Target, an antitoxin Xre/MbcA/ParS-like toxin-binding domain-containing protein from Dyella (possibly one domain of it): MSQGIFRRIFQLAEQLEPNRTAVWDWLLHTHIDGFDGHTALEMVFADQGEQVVDMLEAALHDEDDKVLLGPSLSAPRRH

Starting binder, a nanobody numbered sequentially along its chain: EVQLVESGGGVVQPGGSLRLSCVASRITVPLEFIAWYRQTPGNQRDWLATIVLSGSTSYADSVKGRFTVSRDNAKNTVYLQMNSLRPEDTALYYCRDEFYEYWGQGTLVTVSS

Predicted complex (target, then binder):
Amino acid sequence: MSQGIFRRIFQLAEQLEPNRTAVWDWLLHTHIDGFDGHTALEMVFADQGEQVVDMLEAALHDEDDKVLLGPSLSAPRRH
Amino acid sequence: EVQLVESGGGVVQPGGSLRLSCVASRITVPLEFIAWYRQTPGNQRDWLATIVLSGSTSYADSVKGRFTVSRDNAKNTVYLQMNSLRPEDTALYYCRDEFYEYWGQGTLVTVSS
Repeated sequence: MSQGIFRRIFQLAEQLEPNRTAVWDWLLHTHIDGFDGHTALEMVFADQGEQVVDMLEAALHDEDDKVLLGPSLSAPRRH
Repeated sequence: EVQLVESGGGVVQPGGSLRLSCVASRITVPLEFIAWYRQTPGNQRDWLATIVLSGSTSYADSVKGRFTVSRDNAKNTVYLQMNSLRPEDTALYYCRDEFYEYWGQGTLVTVSS
């Protein structure tokens, strides 16, 4: 069966932040500048959830892209 | 497998209140990520509100301040409290598990004088 958009978002976000409560709070409440201040949840309900997936995938592959996710999910590991 | 069942719909006057319930068909399955939607004839289902297992919530602008989503984890039940109802709130109301994309059958709310 195909996986829903929210499960894909959550699976990607958990790779960045293993604390499940923090992922939930990010999804529901973190306003993202790249989405005109919308939350990830709001983007999905506006039929733009693939943009959230793209941002998360970028953040998994590039530390500089993590800052785009906002403070609760973007805590970078710089070295 | 898991089915969601809505209840609590009915007919109310404008300005009235209703509380809808959403339960899982299997009481041991937690409702981790539940959203409420509504649909009028000829239109797509509109998202209204979301609640997650921790109790965190989010609302569409159209219902913020009038609708409240809540949960009772002991009863494995999610609620939608609807206050200050208007005729345009008349619709079929659905709950949905957003992880597994299960819909309920819907419960009808009619707001008429």

The site is mostly helical, with aromatic and aliphatic target residues (F6, F10, W24, L28, L41, F45) alongside polar ones such as R7, H29 and E42. In the starting binder, CDR3 lies against F6, R7, F10, W24 and F45, and CDR1 against F6, W24, L27 and L41. CDR2 meets W24, L28 and H29, while framework residues cover L41 and F45.

Every structure and effect reported here is computed, not measured. Each variant is compared with the parent sequence, the best design up to that point.

Applied to the starting binder, Y100G is predicted to benefit binding. The CDR3 tyrosine packs against target R7, which glycine only grazes. Elsewhere, binder E32 gains packing and a hydrogen bond with target W24, while binder F33 loses target L27 and binder S56 loses its hydrogen bond to H29. Removing the ring may let the loop settle more comfortably. Y100G enters the parent sequence.

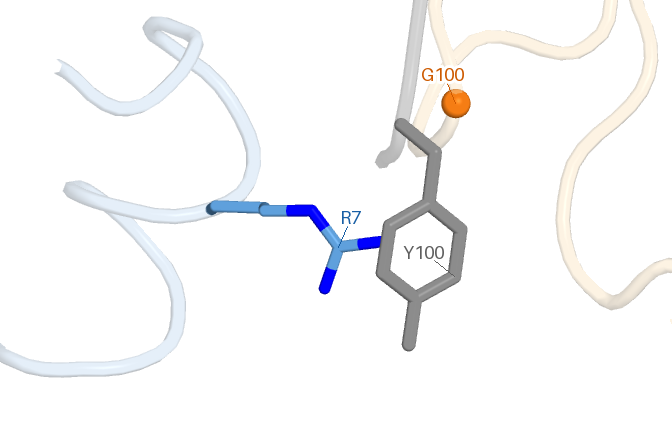
Y100G beside target R7, with the old side chain in gray, the new one in orange and target residues in blue. Each close-up shows one of several predicted models, with close polar atoms joined by dashes; only those that persist from model to model count as bonds in the text.

S54T strengthens predicted binding. The CDR2 serine has no consistent target contact, whereas threonine, larger by a methyl group, brushes T21 and W24. Binder F33 regains target L27, and binder E32 loses its contacts with W24. The methyl may help fill the edge of the interface, though such light contacts explain little. The parent sequence is now S54T/Y100G.

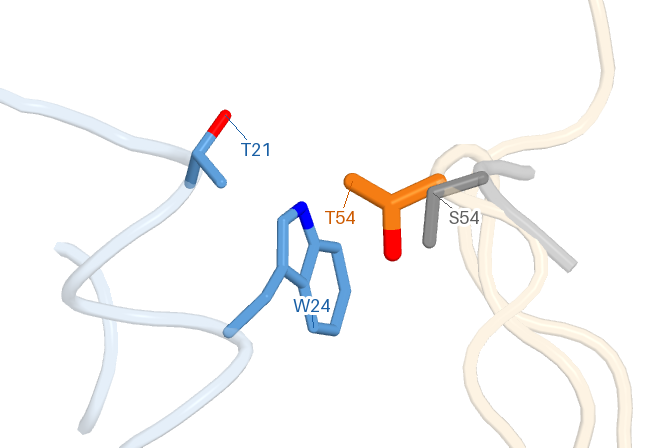
S54T with target T21 and W24.

For F99I, the computed change in binding is a large decrease. In CDR3, phenylalanine packs against target F6, R7, F10 and W24. Isoleucine keeps F6, F10 and the backbone hydrogen bond to R7, but no longer packs against R7 or W24. A new hydrogen bond from binder E101 to the target's G4 backbone does not compensate. A short, branched side chain probably cannot span this aromatic patch, and F99 stays.

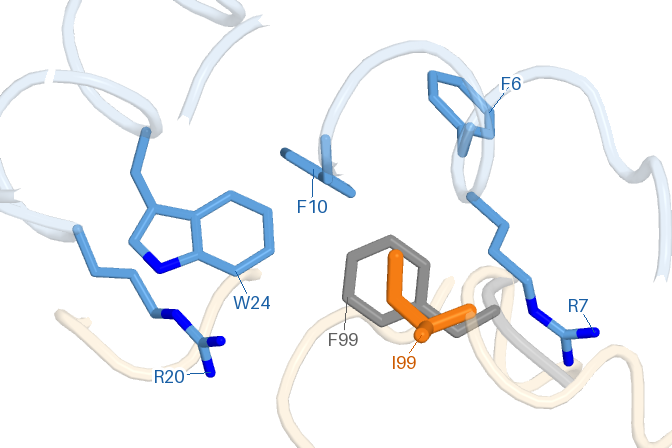
F99I with target F6, R7, F10, R20 and W24.

Judged against the parent sequence, E101D confers diminished binding in the prediction. The CDR3 glutamate only skims target G4, while the shorter aspartate hydrogen-bonds to Q3. The contacts do not account for the decline, and the substitution is dropped.

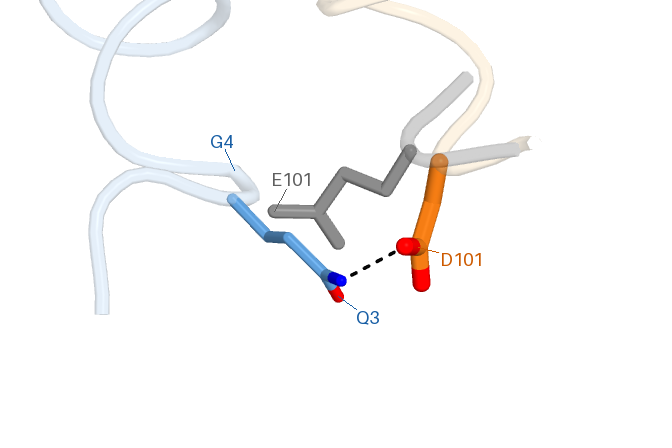
E101D near target Q3 and G4.

The F33L variant's modelled affinity is far lower than that of the parent sequence. The CDR1 phenylalanine reaches target F6, W24, L27 and L41, but leucine reaches only the first two, and binder W47 also loses L41. New contacts from binder E32 to W24 and binder A35 to F45 are not enough. Hydrophobicity alone seems insufficient here, so F33 is retained.

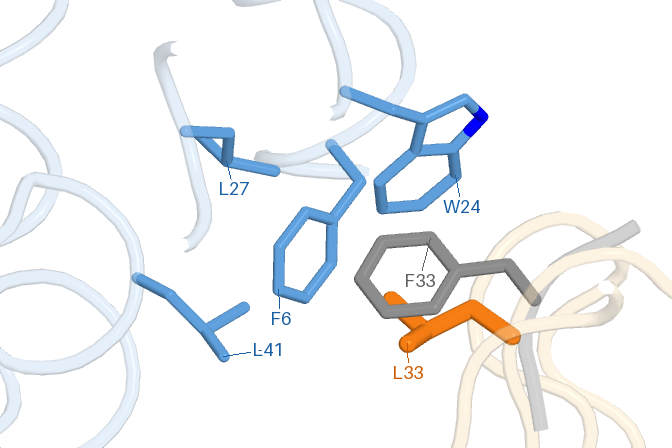
F33L with target F6, W24, L27 and L41.

With A35D, predicted binding suffers badly. The binder's alanine, in CDR1, sits just within reach of target F45. With aspartate, no reliable bound arrangement emerges, so there are no new contacts to read. A plausible cause is the cost of burying a charge beside a nonpolar ring. The parent sequence keeps A35.

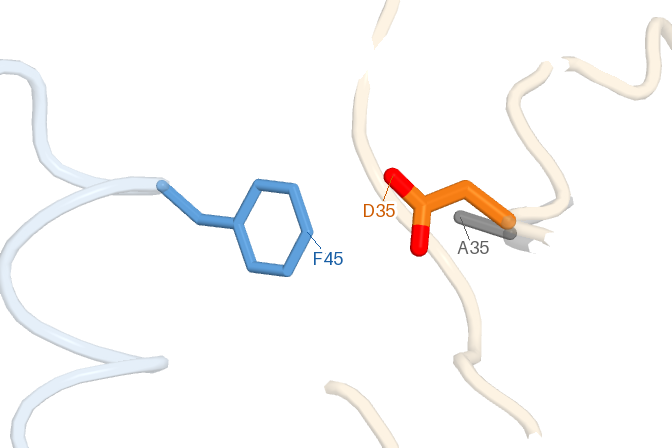
A35D near target F45, with the variant laid onto the earlier design's pose.

In this binder, F99N is predicted to be highly detrimental. The phenylalanine that covers target F6, R7, F10 and W24 gives way to a small polar amide, and the placement of the binder becomes uncertain. As with isoleucine, the loss of a broad ring is the likely problem. The substitution is not kept.

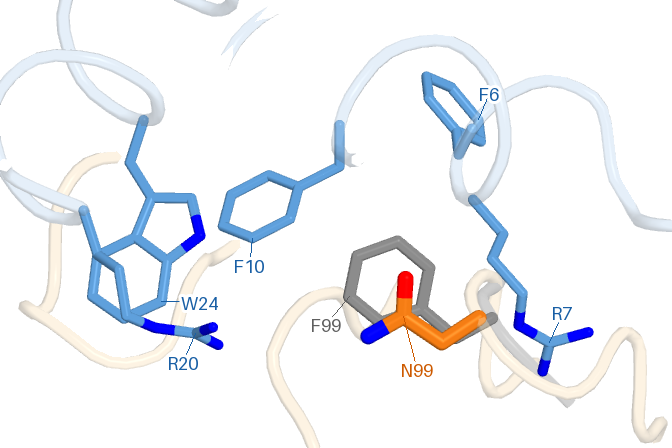
F99N with target F6, R7, F10, R20 and W24.

S58R weakens predicted binding. The CDR2 serine makes only glancing contact with target L28 and L41. Arginine packs against both, hydrogen-bonds to the L28 backbone and forms a salt bridge with E42, while binder E98 loses target F45. The richer contacts do not explain the result, although fitting in a long, charged side chain may cost more than it returns. S58 remains.

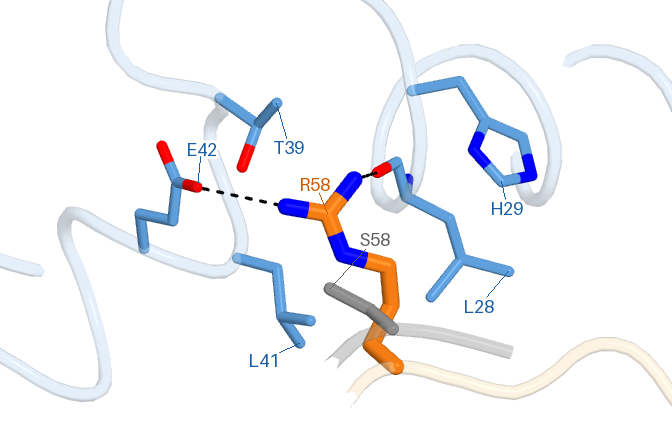
S58R with target L28, H29, T39, L41 and E42.

For F33P, the prediction is a steep decrease in binding. Like leucine, proline keeps target F6 and W24 but gives up L27 and L41. Binder E32 gains packing and a hydrogen bond with W24 without rescuing the variant. Lost reach is again the likely cause, perhaps compounded by proline's constraint on the backbone. The parent sequence is unchanged.

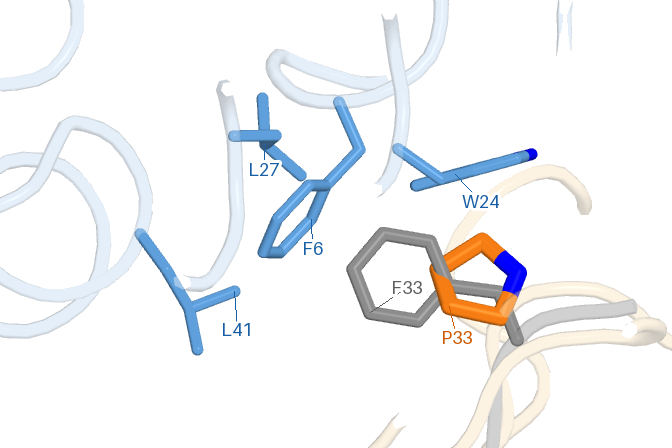
F33P with target F6, W24, L27 and L41.

Relative to the parent sequence, F33V confers greatly diminished binding in the model. Of the target residues that phenylalanine packs against, valine holds only W24, releasing F6, L27 and L41. It appears much too small to bridge them, and it is discarded.

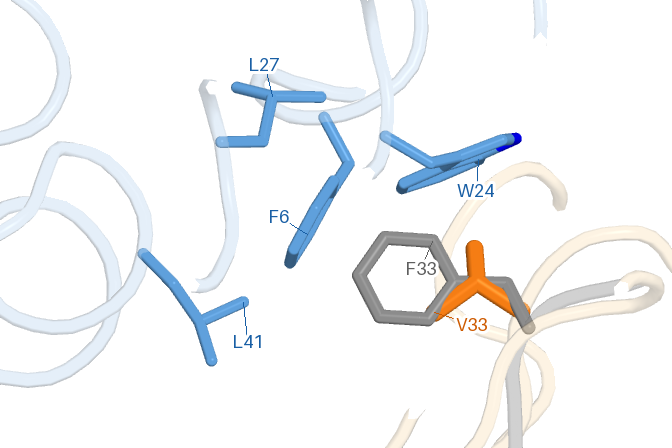
F33V with target F6, W24, L27 and L41.

The G100W variant's expected affinity is lower than that of the parent sequence. Tryptophan packs against target R7, which glycine scarcely meets, but the neighboring binder residue F99 loses target W24. As with the original tyrosine, a ring on R7 brings no net benefit, possibly because its bulk interferes with how CDR3 sits. G100 is kept.

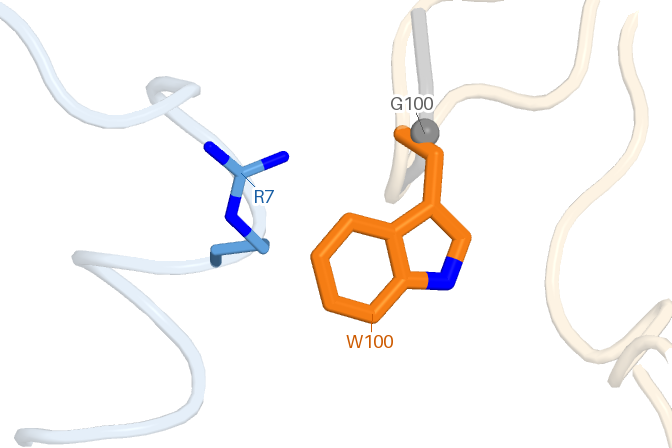
G100W beside target R7.

With F99W, predicted binding improves. Tryptophan keeps the packing against target F6, R7, F10 and W24, as well as the backbone hydrogen bond to R7. Binder E32 gains packing and a hydrogen bond with W24, and binder T50 now meets L41, while binder F33 loses L27 and binder E98 loses F6. The larger ring plausibly covers the same patch more fully, consistent with the losses for isoleucine and asparagine. The parent sequence becomes S54T/F99W/Y100G.

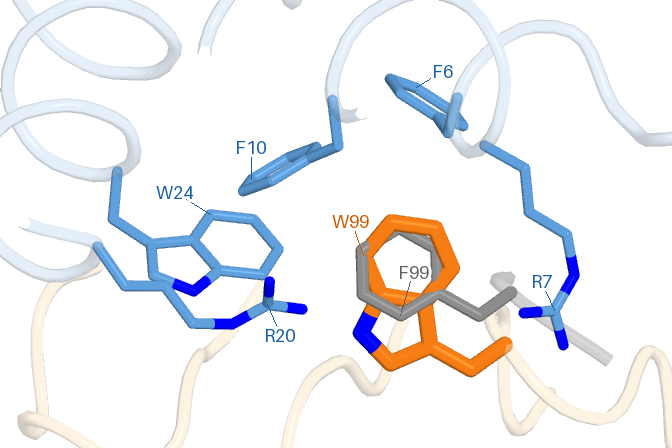
F99W with target F6, R7, F10, R20 and W24.

Applied to this parent sequence, F33M is predicted to be detrimental to binding. Methionine holds target F6 and W24 but misses L41. Binder E98 and E101 gain packing on F6 and G4, respectively, while the hydrogen bonds from binder E32 to W24 and from the binder's T57 backbone to H29 disappear. A flexible chain seems an incomplete stand-in for the flat ring, and F33 stays.

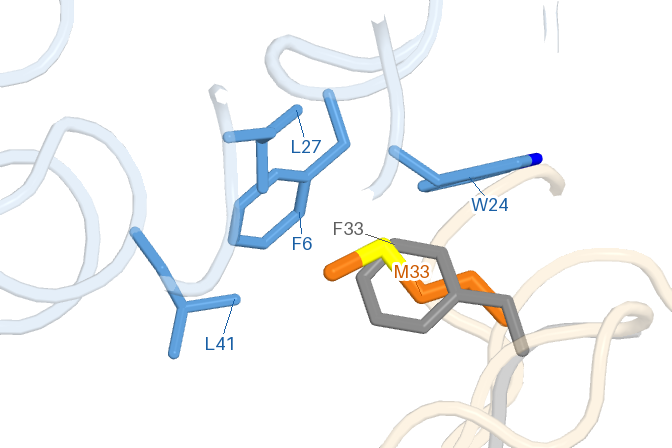
F33M with target F6, W24, L27 and L41.

E101R leaves predicted binding essentially unchanged. A faint contact with target G4 is exchanged for an equally faint one with Q3. The E32 and T57 hydrogen bonds to the target are lost, but binder D61 also no longer sits close to the like-charged target E42. Tolerance of a charge reversal suggests that the decline with aspartate is not a matter of charge. The parent sequence keeps E101.

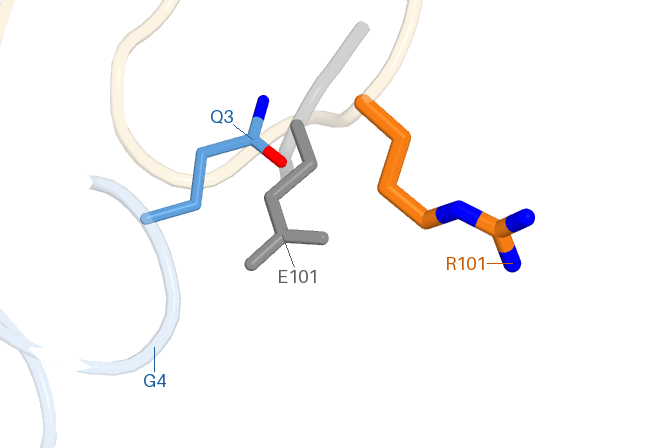
E101R near target Q3 and G4.

For G100Y, the computed change in binding is a decrease. The restored tyrosine only grazes target R7, as glycine does. Binder E98 regains target F6, but binder E32 loses both its packing and its hydrogen bond with W24. Each comparison at position 100 thus favors glycine over an aromatic ring, perhaps for its small size or backbone freedom. Glycine is retained.

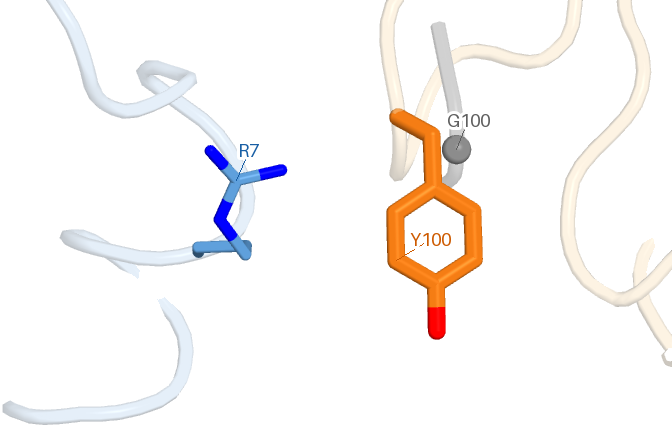
G100Y beside target R7.

Judged against the parent sequence, S56R confers sharply diminished binding in the prediction. The CDR2 serine lightly touches target L28 and H29. Arginine instead packs against D25 and forms a salt bridge with it, while binder T50 loses target L41. The long side chain may shift CDR2 unfavorably, though the contacts hardly explain so large a drop. S56 is kept.

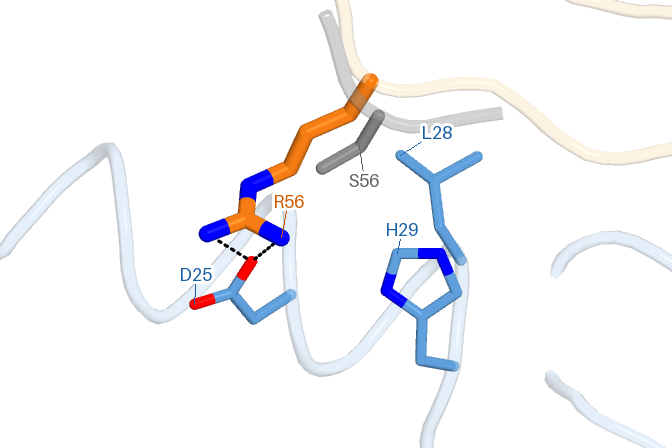
S56R with target D25, L28 and H29.

The best design overall is S54T/F99W/Y100G. It is predicted to bind far better than the starting nanobody, with moderate confidence in the modelled interface.

Final sequence: EVQLVESGGGVVQPGGSLRLSCVASRITVPLEFIAWYRQTPGNQRDWLATIVLTGSTSYADSVKGRFTVSRDNAKNTVYLQMNSLRPEDTALYYCRDEWGEYWGQGTLVTVSS

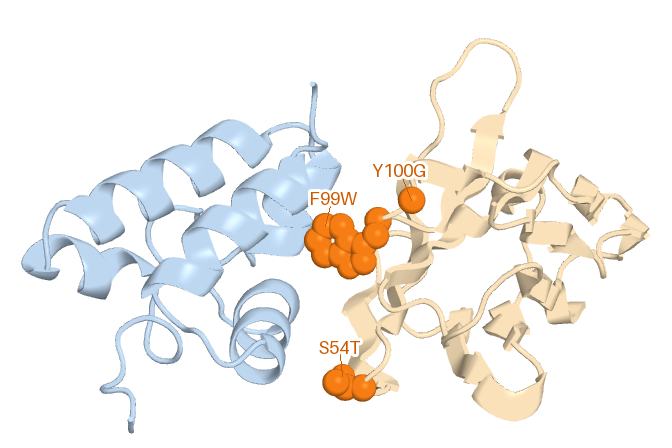
The whole final complex, with the target in pale blue, the binder in pale orange and the side chains that differ from the start as orange spheres.

The predictions favor a binder that covers this target's hydrophobic surface with large aromatic side chains at positions 33 and 99. At 33, phenylalanine bridges target F6, W24 and L41, and leucine, proline, valine and methionine all fall short. At 99, tryptophan does best across target F6, R7, F10 and W24, followed by phenylalanine, with isoleucine and asparagine far behind.

Around these anchors, binder Y37, W47, T50 and V52 pack against the surface formed by target F45, L41, L28 and W24. Binder E32 adds a salt bridge to R20 and a hydrogen bond to W24, and the T57 backbone bonds to H29. None of these positions is varied, so their preferences remain open. The E32 hydrogen bond appears in both better and worse variants and is a poor guide on its own.

Beside the anchors, the predictions favor modest side chains: glycine at 100, threonine at 54, alanine at 35 and serine at 56 and 58. Position 101 accepts glutamate or arginine but does less well with aspartate. They argue against shrinking either aromatic anchor, placing a ring at 100, putting aspartate at 35 next to target F45, or introducing arginine at 56 or 58, where even a new salt bridge comes with weaker predicted binding.